The starting design is a 92-residue minibinder set against the chi subunit of DNA polymerase III from Sphingomonadaceae.

Starting binder: GRYDVEAQVFDDDGVELVVERAALFADGPAEGFATFRARLADGSTLVAPVSIADFERLLAGETVTAEAYPEMDDPEFEILSSKRATIRIRER

Target: MRVDFYQLSSDTAEVAIRKIATKACEKGERMLVVSADDAQLMRIDEALWAVEGSFLAHGPAGGPHQDRQPILLSDRTDPANGARLIALADGVWRDEALGFDRALLMFDEATVEAARVTWRGLDTAEGVERAYWRQDGGKWIKAA

Co-folded model of the target and the binder:
Amino acid sequence: MRVDFYQLSSDTAEVAIRKIATKACEKGERMLVVSADDAQLMRIDEALWAVEGSFLAHGPAGGPHQDRQPILLSDRTDPANGARLIALADGVWRDEALGFDRALLMFDEATVEAARVTWRGLDTAEGVERAYWRQDGGKWIKAA
Amino acid sequence: GRYDVEAQVFDDDGVELVVERAALFADGPAEGFATFRARLADGSTLVAPVSIADFERLLAGETVTAEAYPEMDDPEFEILSSKRATIRIRER
């Protein structure tokens, strides 16, 4: 499995997740988007609805349609929609993410120290690959 | 941060690319790394990240190969196709 570390500067987590969700939906990949912050989940919901010319079907965990949503928004790590991709929108690492095919950790200045701990902790994790992405002059680059 | 070195970057065919920037970064989750940003003849830009260990080898006069990746407007969802780049730093 792979863990991608996205260091945010120009984009918010919500914008970055919208961009990634667009590509995942194009490839038929389901996502679970996790935050402990309900206000952030609302902003992510708004960002997903705001995509012009596209339909990013999504919904909250616990709803009657959760098993059918391509993108599931949740405060927990339960992939009730069958997602194999997990996005950690609040910069908080959750070990349950290692049960997915791919985890995406969104972090910023406030959460970068926790991301460093996670990065180093995964160095000994069997079968885990890491990639580090950052923004430089408004562009995304692969840094490691 | 930006680091001012006189670097040369060559593509797979040995063609020298225009180096636009070399920089060191230490503010992320990974250990520090250097990047070499270079322009292809078609106007596109590649970024080659290099470990600090390999950057030290470059400063010692060694040549290093690295994987170079395109820069993007949107965060990458999939593994990018890379190009192999050869890097060296001019001796004093």

The binder reaches the target with two loops. One sets Pro29 among the target's Phe5, Phe107, Trp119 and Tyr132. The other runs Met72 alongside target Trp140 and rests Pro75 and Phe77 near target Ile20. Binder strands cover target residues 141 to 143, and aspartates in both loops pair with positive target side chains. All structures and binding outcomes here are computational predictions, not measurements.

Each step changes the parent sequence, meaning the best binder so far.

Q: What is the predicted effect of F25Y+V47G on complex formation?

A: It is predicted to be about the same, so the parent sequence stays. Binder Tyr25 keeps the ring contact with target Arg134 and adds a hydrogen bond to target Asp136, while Gly47, on another binder strand, gives up valine's packing against target Ile141. A gain and a loss may cancel.

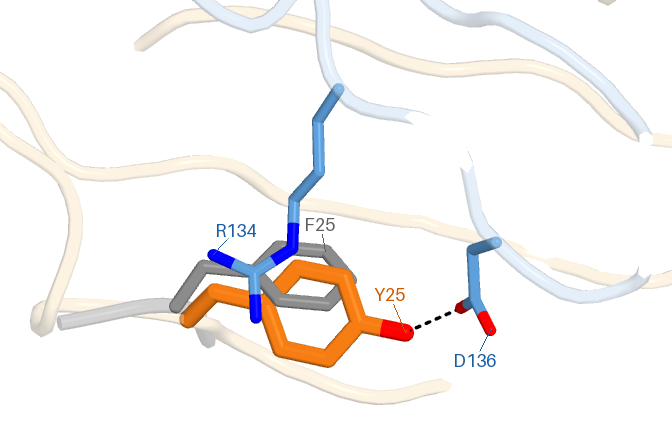
F25Y beside target Arg134 and Asp136, with the old side chain gray, the new one orange and target residues blue. Dashes in these pictures mark polar contacts in a single prediction; only those that persist from model to model count as bonds in the text.

Q: Would D74W+L80F bind any differently from the parent sequence in the model?

A: Yes, it is predicted to bind far more weakly and is dropped. Binder loop residue 74 trades its salt bridge with target Lys19 for packing on the patch that binder Pro75 already occupies. The bulky ring may crowd that loop, and the salt bridge from binder Asp27 to target Arg134 also goes. Binder residue 80 makes no lasting contact in either form.

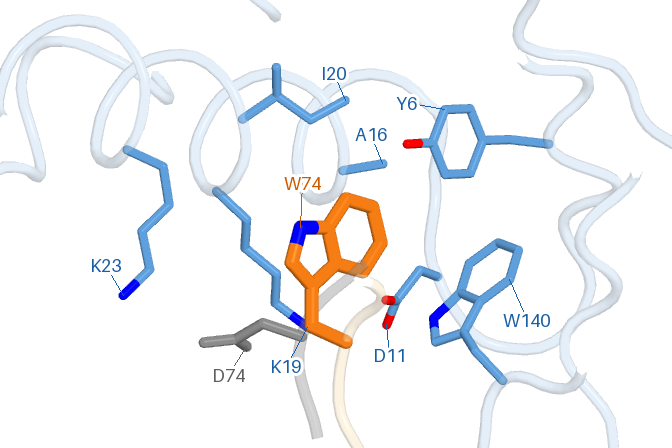
D74W among target Tyr6, Ala16, Lys19, Ile20 and Trp140.

Q: Could P49M+M72Y boost the predicted affinity?

A: No, predicted affinity falls, and neither is kept. Binder Met49 still meets target Ala143, and binder Tyr72 retains the contacts with target Trp133 and Trp140. Binder Phe33 leaves target Tyr132, but the contacts at the substituted positions do not explain the decline.

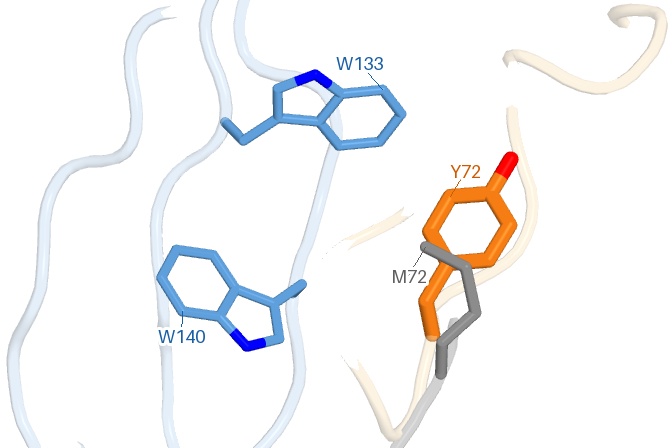
M72Y next to target Trp133 and Trp140.

Q: If the binder carried D74N, would its modelled binding get stronger?

A: No, it is predicted to weaken, so binder Asp74 stays. Asparagine is similar in size and still lies against target Lys19, but cannot form the salt bridge. This suggests that the negative charge matters, although the more distant salt bridge from binder Asp27 is lost as well.

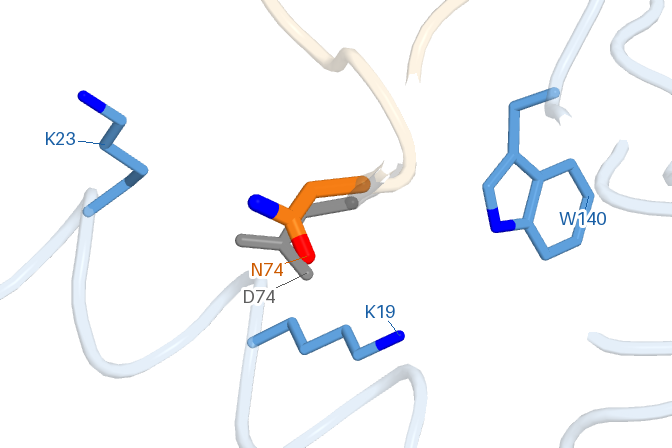
D74N with target Lys19, Lys23 and Trp140.

Q: True or false: F77E strengthens predicted binding.

A: False; binding is computed to be weaker, and the substitution is discarded. Binder Phe77 nestles against target Ile20, Lys23, Ala24 and Leu85, with a backbone hydrogen bond to target Arg102. Glutamate holds none of these contacts, probably because a charged group suits this largely nonpolar pocket poorly.

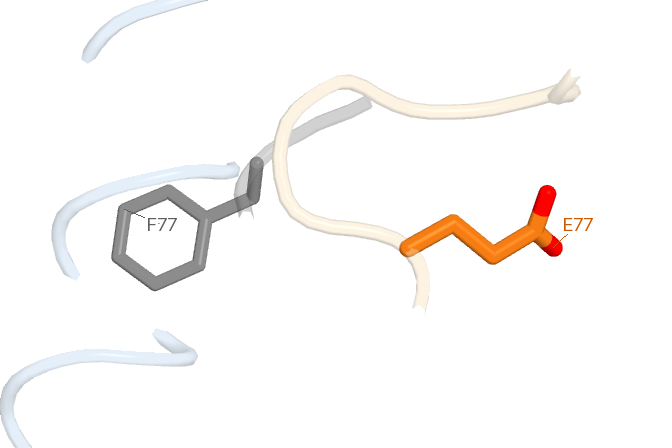
F77E, with the old binder laid onto the new pose and no target residue near enough to draw.

Q: How is G28Q+E78A expected to affect complex formation?

A: It is predicted to be disfavoured, and the parent sequence stands. Binder Gln28 lacks glycine's backbone hydrogen bond to target Arg116, perhaps because the loop needs a shape that glycine adopts more easily. Binder Ala78 only grazes target Lys27, where glutamate rests against it. Either substitution could be responsible.

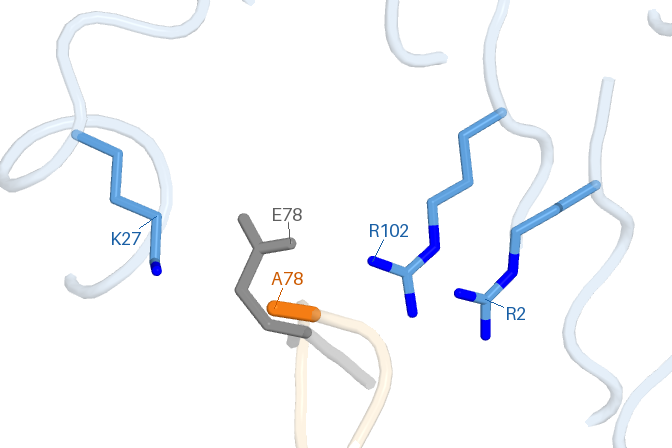
E78A near target Arg2, Lys27 and Arg102.

Q: Would E78W change how tightly the binder is predicted to hold the target?

A: Yes, the predicted hold is weaker, so it is not kept. Binder Trp78 spreads across target Lys23, Lys27 and Arg102, a broader contact than glutamate makes. All are positively charged, so losing a negative charge here may cost more than the extra packing returns.

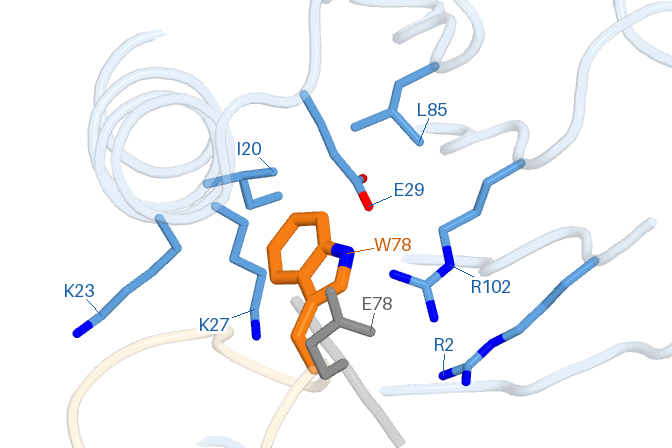
E78W with target Lys23, Lys27, Arg102 and their neighbours.

Q: Could A30G+E76G raise the computed affinity?

A: Yes, predicted affinity rises, and this becomes the parent sequence. Binder residue 30 now only brushes target Trp119, and binder residue 76 leaves target Trp133 while keeping its backbone hydrogen bond to target Tyr6. Binder Ala26 gains a backbone hydrogen bond to target Arg116. Glycine may let the loops settle more favourably, though neither substitution can be credited alone.

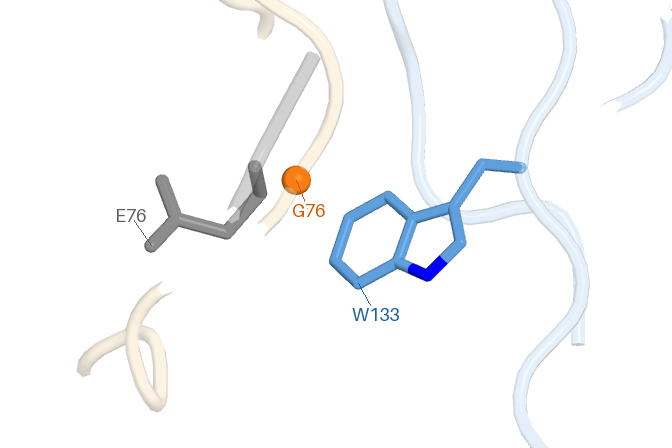
E76G beside target Trp133.

Q: With D27I+G76D, would modelled binding get stronger?

A: No, it is predicted to weaken greatly, and both are rejected. Binder Ile27 loses aspartate's salt bridge with target Arg134 and the backbone hydrogen bonds to target Gln7 and Arg116. Binder Asp76 touches target Lys23 but loses the bond to target Tyr6. Disturbing both loops at once may explain the size of the drop.

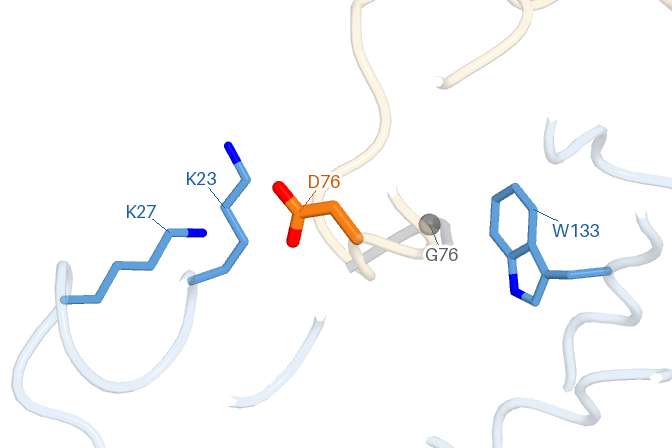
G76D with target Lys23, Lys27 and Trp133.

Q: True or false: R21N+E78Q improves predicted binding.

A: False; predicted binding is essentially unchanged, and the parent sequence is retained. Binder strand residue 21 loses its salt bridge with target Asp136, but binder Arg37 takes over the pairing, which may compensate. Binder Gln78 lies against target Lys27, so a neutral residue of glutamate's size seems tolerable there, at least in this combination.

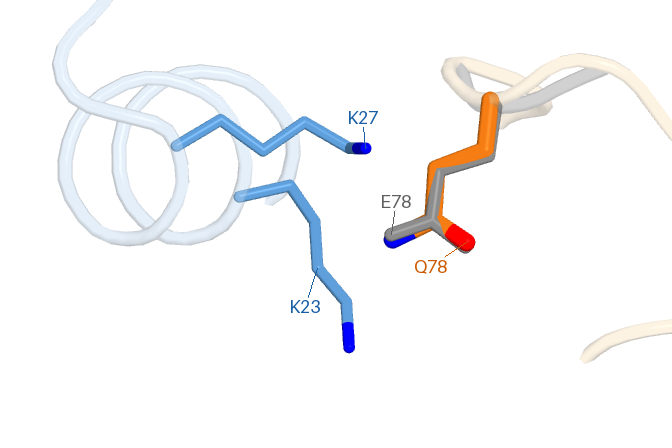
E78Q near target Lys23 and Lys27.

Q: What does the model predict for complex formation with F33I?

A: It is predicted to be favoured, and F33I joins the parent sequence. On its binder strand, Phe33 contacts target Tyr132 and Ala144, whereas Ile33 sits against target Ala143. Binder Pro29 and Gly30 gain backbone hydrogen bonds to target Arg116, while binder Asp27 loses those to target Gln7 and Arg116. The smaller, branched side chain suits a strand and may let the adjacent loop reseat.

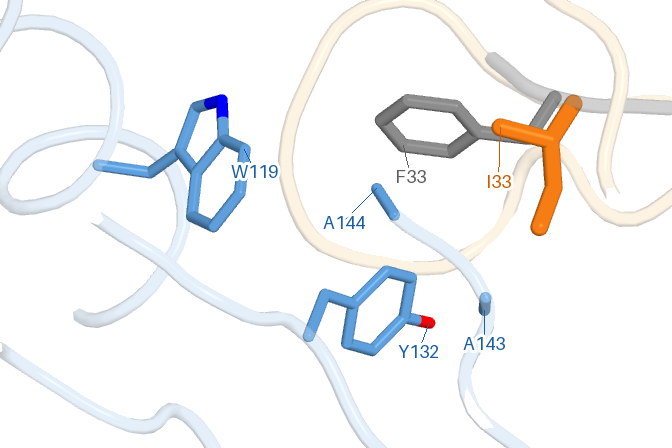
F33I among target Trp119, Tyr132, Ala143 and Ala144.

Q: Would D73A make any difference to computed binding?

A: Yes, predicted binding is much weaker, so binder Asp73 stays. This loop residue has a salt bridge with target Lys139 and a backbone hydrogen bond to target Lys19, and alanine keeps neither. Binder Arg21, Phe25 and Ala26 also lose contacts, suggesting that the aspartate helps position the whole binder.

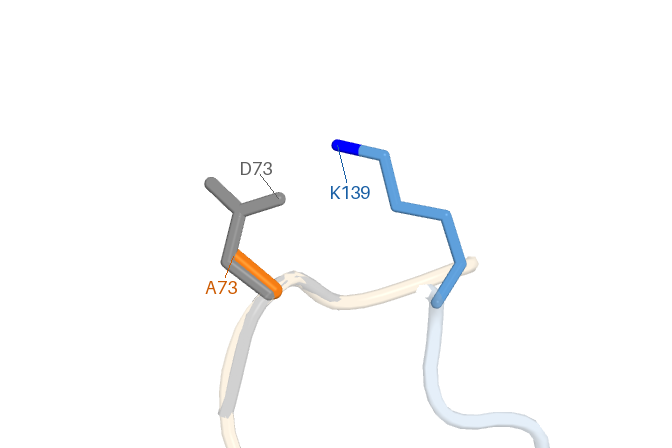
D73A beside target Lys139.

Q: Could F25L increase the expected affinity?

A: No, affinity is expected to drop, and the substitution is set aside. Binder Leu25 still meets target Arg134, but binder Pro29 loses its backbone hydrogen bond to target Arg116. A flat ring may support the arginine better in this parent sequence, though the contacts leave that uncertain.

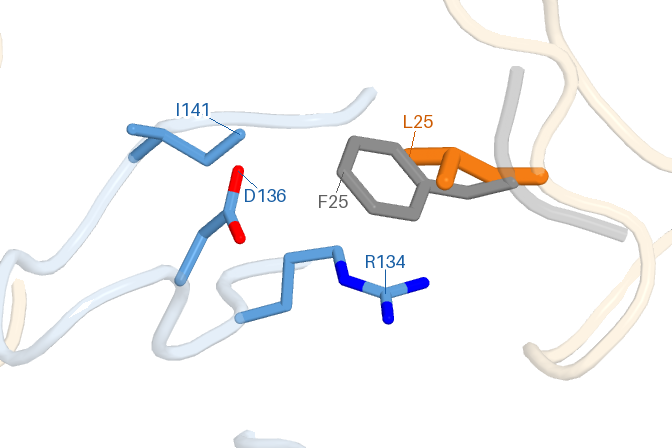
F25L with target Arg134, Asp136 and Ile141.

Q: If the binder carried D27Y+G28D, would predicted binding strengthen?

A: No, it is predicted to weaken sharply, and neither is carried forward. Binder Tyr27 finds no stable partner, and binder Asp28 takes over the salt bridge with target Arg134. Backbone hydrogen bonds from binder residues 26 and 28 to target Arg116 disappear, although binder Glu31 now pairs with that arginine. Replacement salt bridges apparently cannot make up for the loop's original fit.

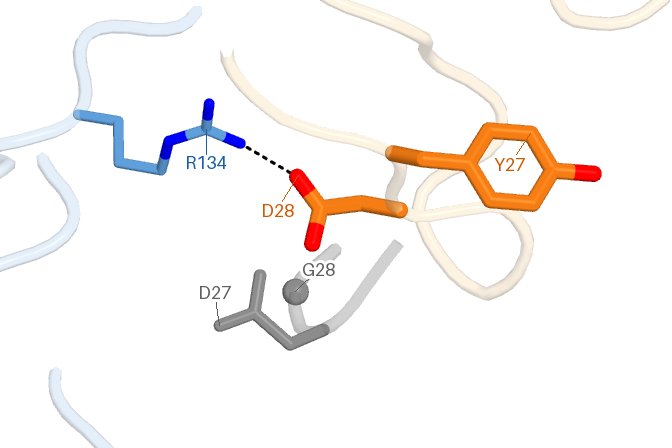
D27Y+G28D near target Arg134, with the old binder laid onto the new pose.

Q: True or false: F77Y+E78L tightens modelled binding.

A: False; modelled binding is far weaker, and the pair is dropped. Binder Tyr77 stays in the pocket and adds a hydrogen bond to target Glu29, while binder Leu78 forfeits the parent sequence's salt bridge with target Lys27. Binder Arg21, Phe25 and Ala26 lose contacts too. Accommodating the hydroxyl, losing the charge, or both may shift the binder.

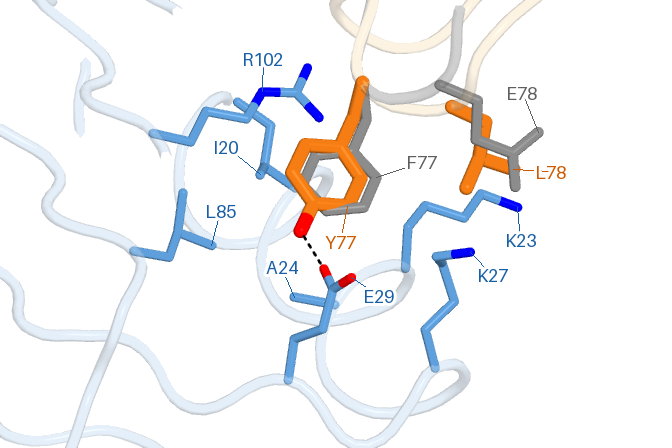
F77Y+E78L with target Ile20, Lys27, Glu29, Leu85 and Arg102.

Q: What is the expected effect of F25L+M72I on complex formation?

A: It is predicted to be essentially unaffected, so the parent sequence remains. Binder Leu25 still contacts target Arg134. Binder Ile72 leaves target Trp133 but keeps its packing and backbone pairing with target Trp140. Since F25L alone is unfavourable, M72I may offset it, in a way the contacts do not reveal.

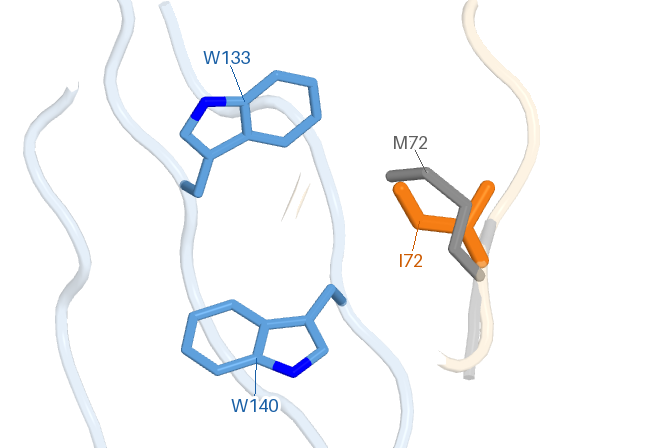
M72I beside target Trp133 and Trp140.

The best design overall carries A30G+F33I+E76G. It is predicted to bind far better than the starting design, and its interface is modelled with confidence.

Final binder: GRYDVEAQVFDDDGVELVVERAALFADGPGEGIATFRARLADGSTLVAPVSIADFERLLAGETVTAEAYPEMDDPGFEILSSKRATIRIRER

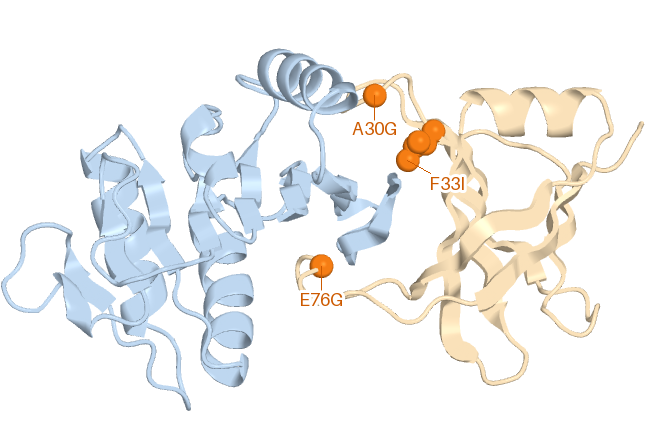
The final complex, with the target pale blue, the binder pale orange and the side chains that differ from the start as orange spheres.

For this target, the predictions favour two closely seated loops with nonpolar anchors and acidic neighbours. Binder Pro29 sits in an aromatic patch, Pro75 and Phe77 cover the surface around target Ile20, and an aliphatic residue at binder position 72 pairs its backbone with target Trp140. Binder Asp73 and Asp74 face target lysines, and neutralising either lowers predicted affinity. Binder Asp27 and Glu78 also appear worth keeping, though the evidence for Asp27 comes only from paired substitutions.

Elsewhere on the binder, the predictions favour isoleucine at 33, glycine at 30 and 76 together, and probably glycine at 28 and a ring at 25. They argue against charge at 77, bulky hydrophobic residues at 74 or 78, and changes that pull the first loop's backbone away from target Arg116. A larger side chain that touches more of this target does not by that alone improve predicted binding.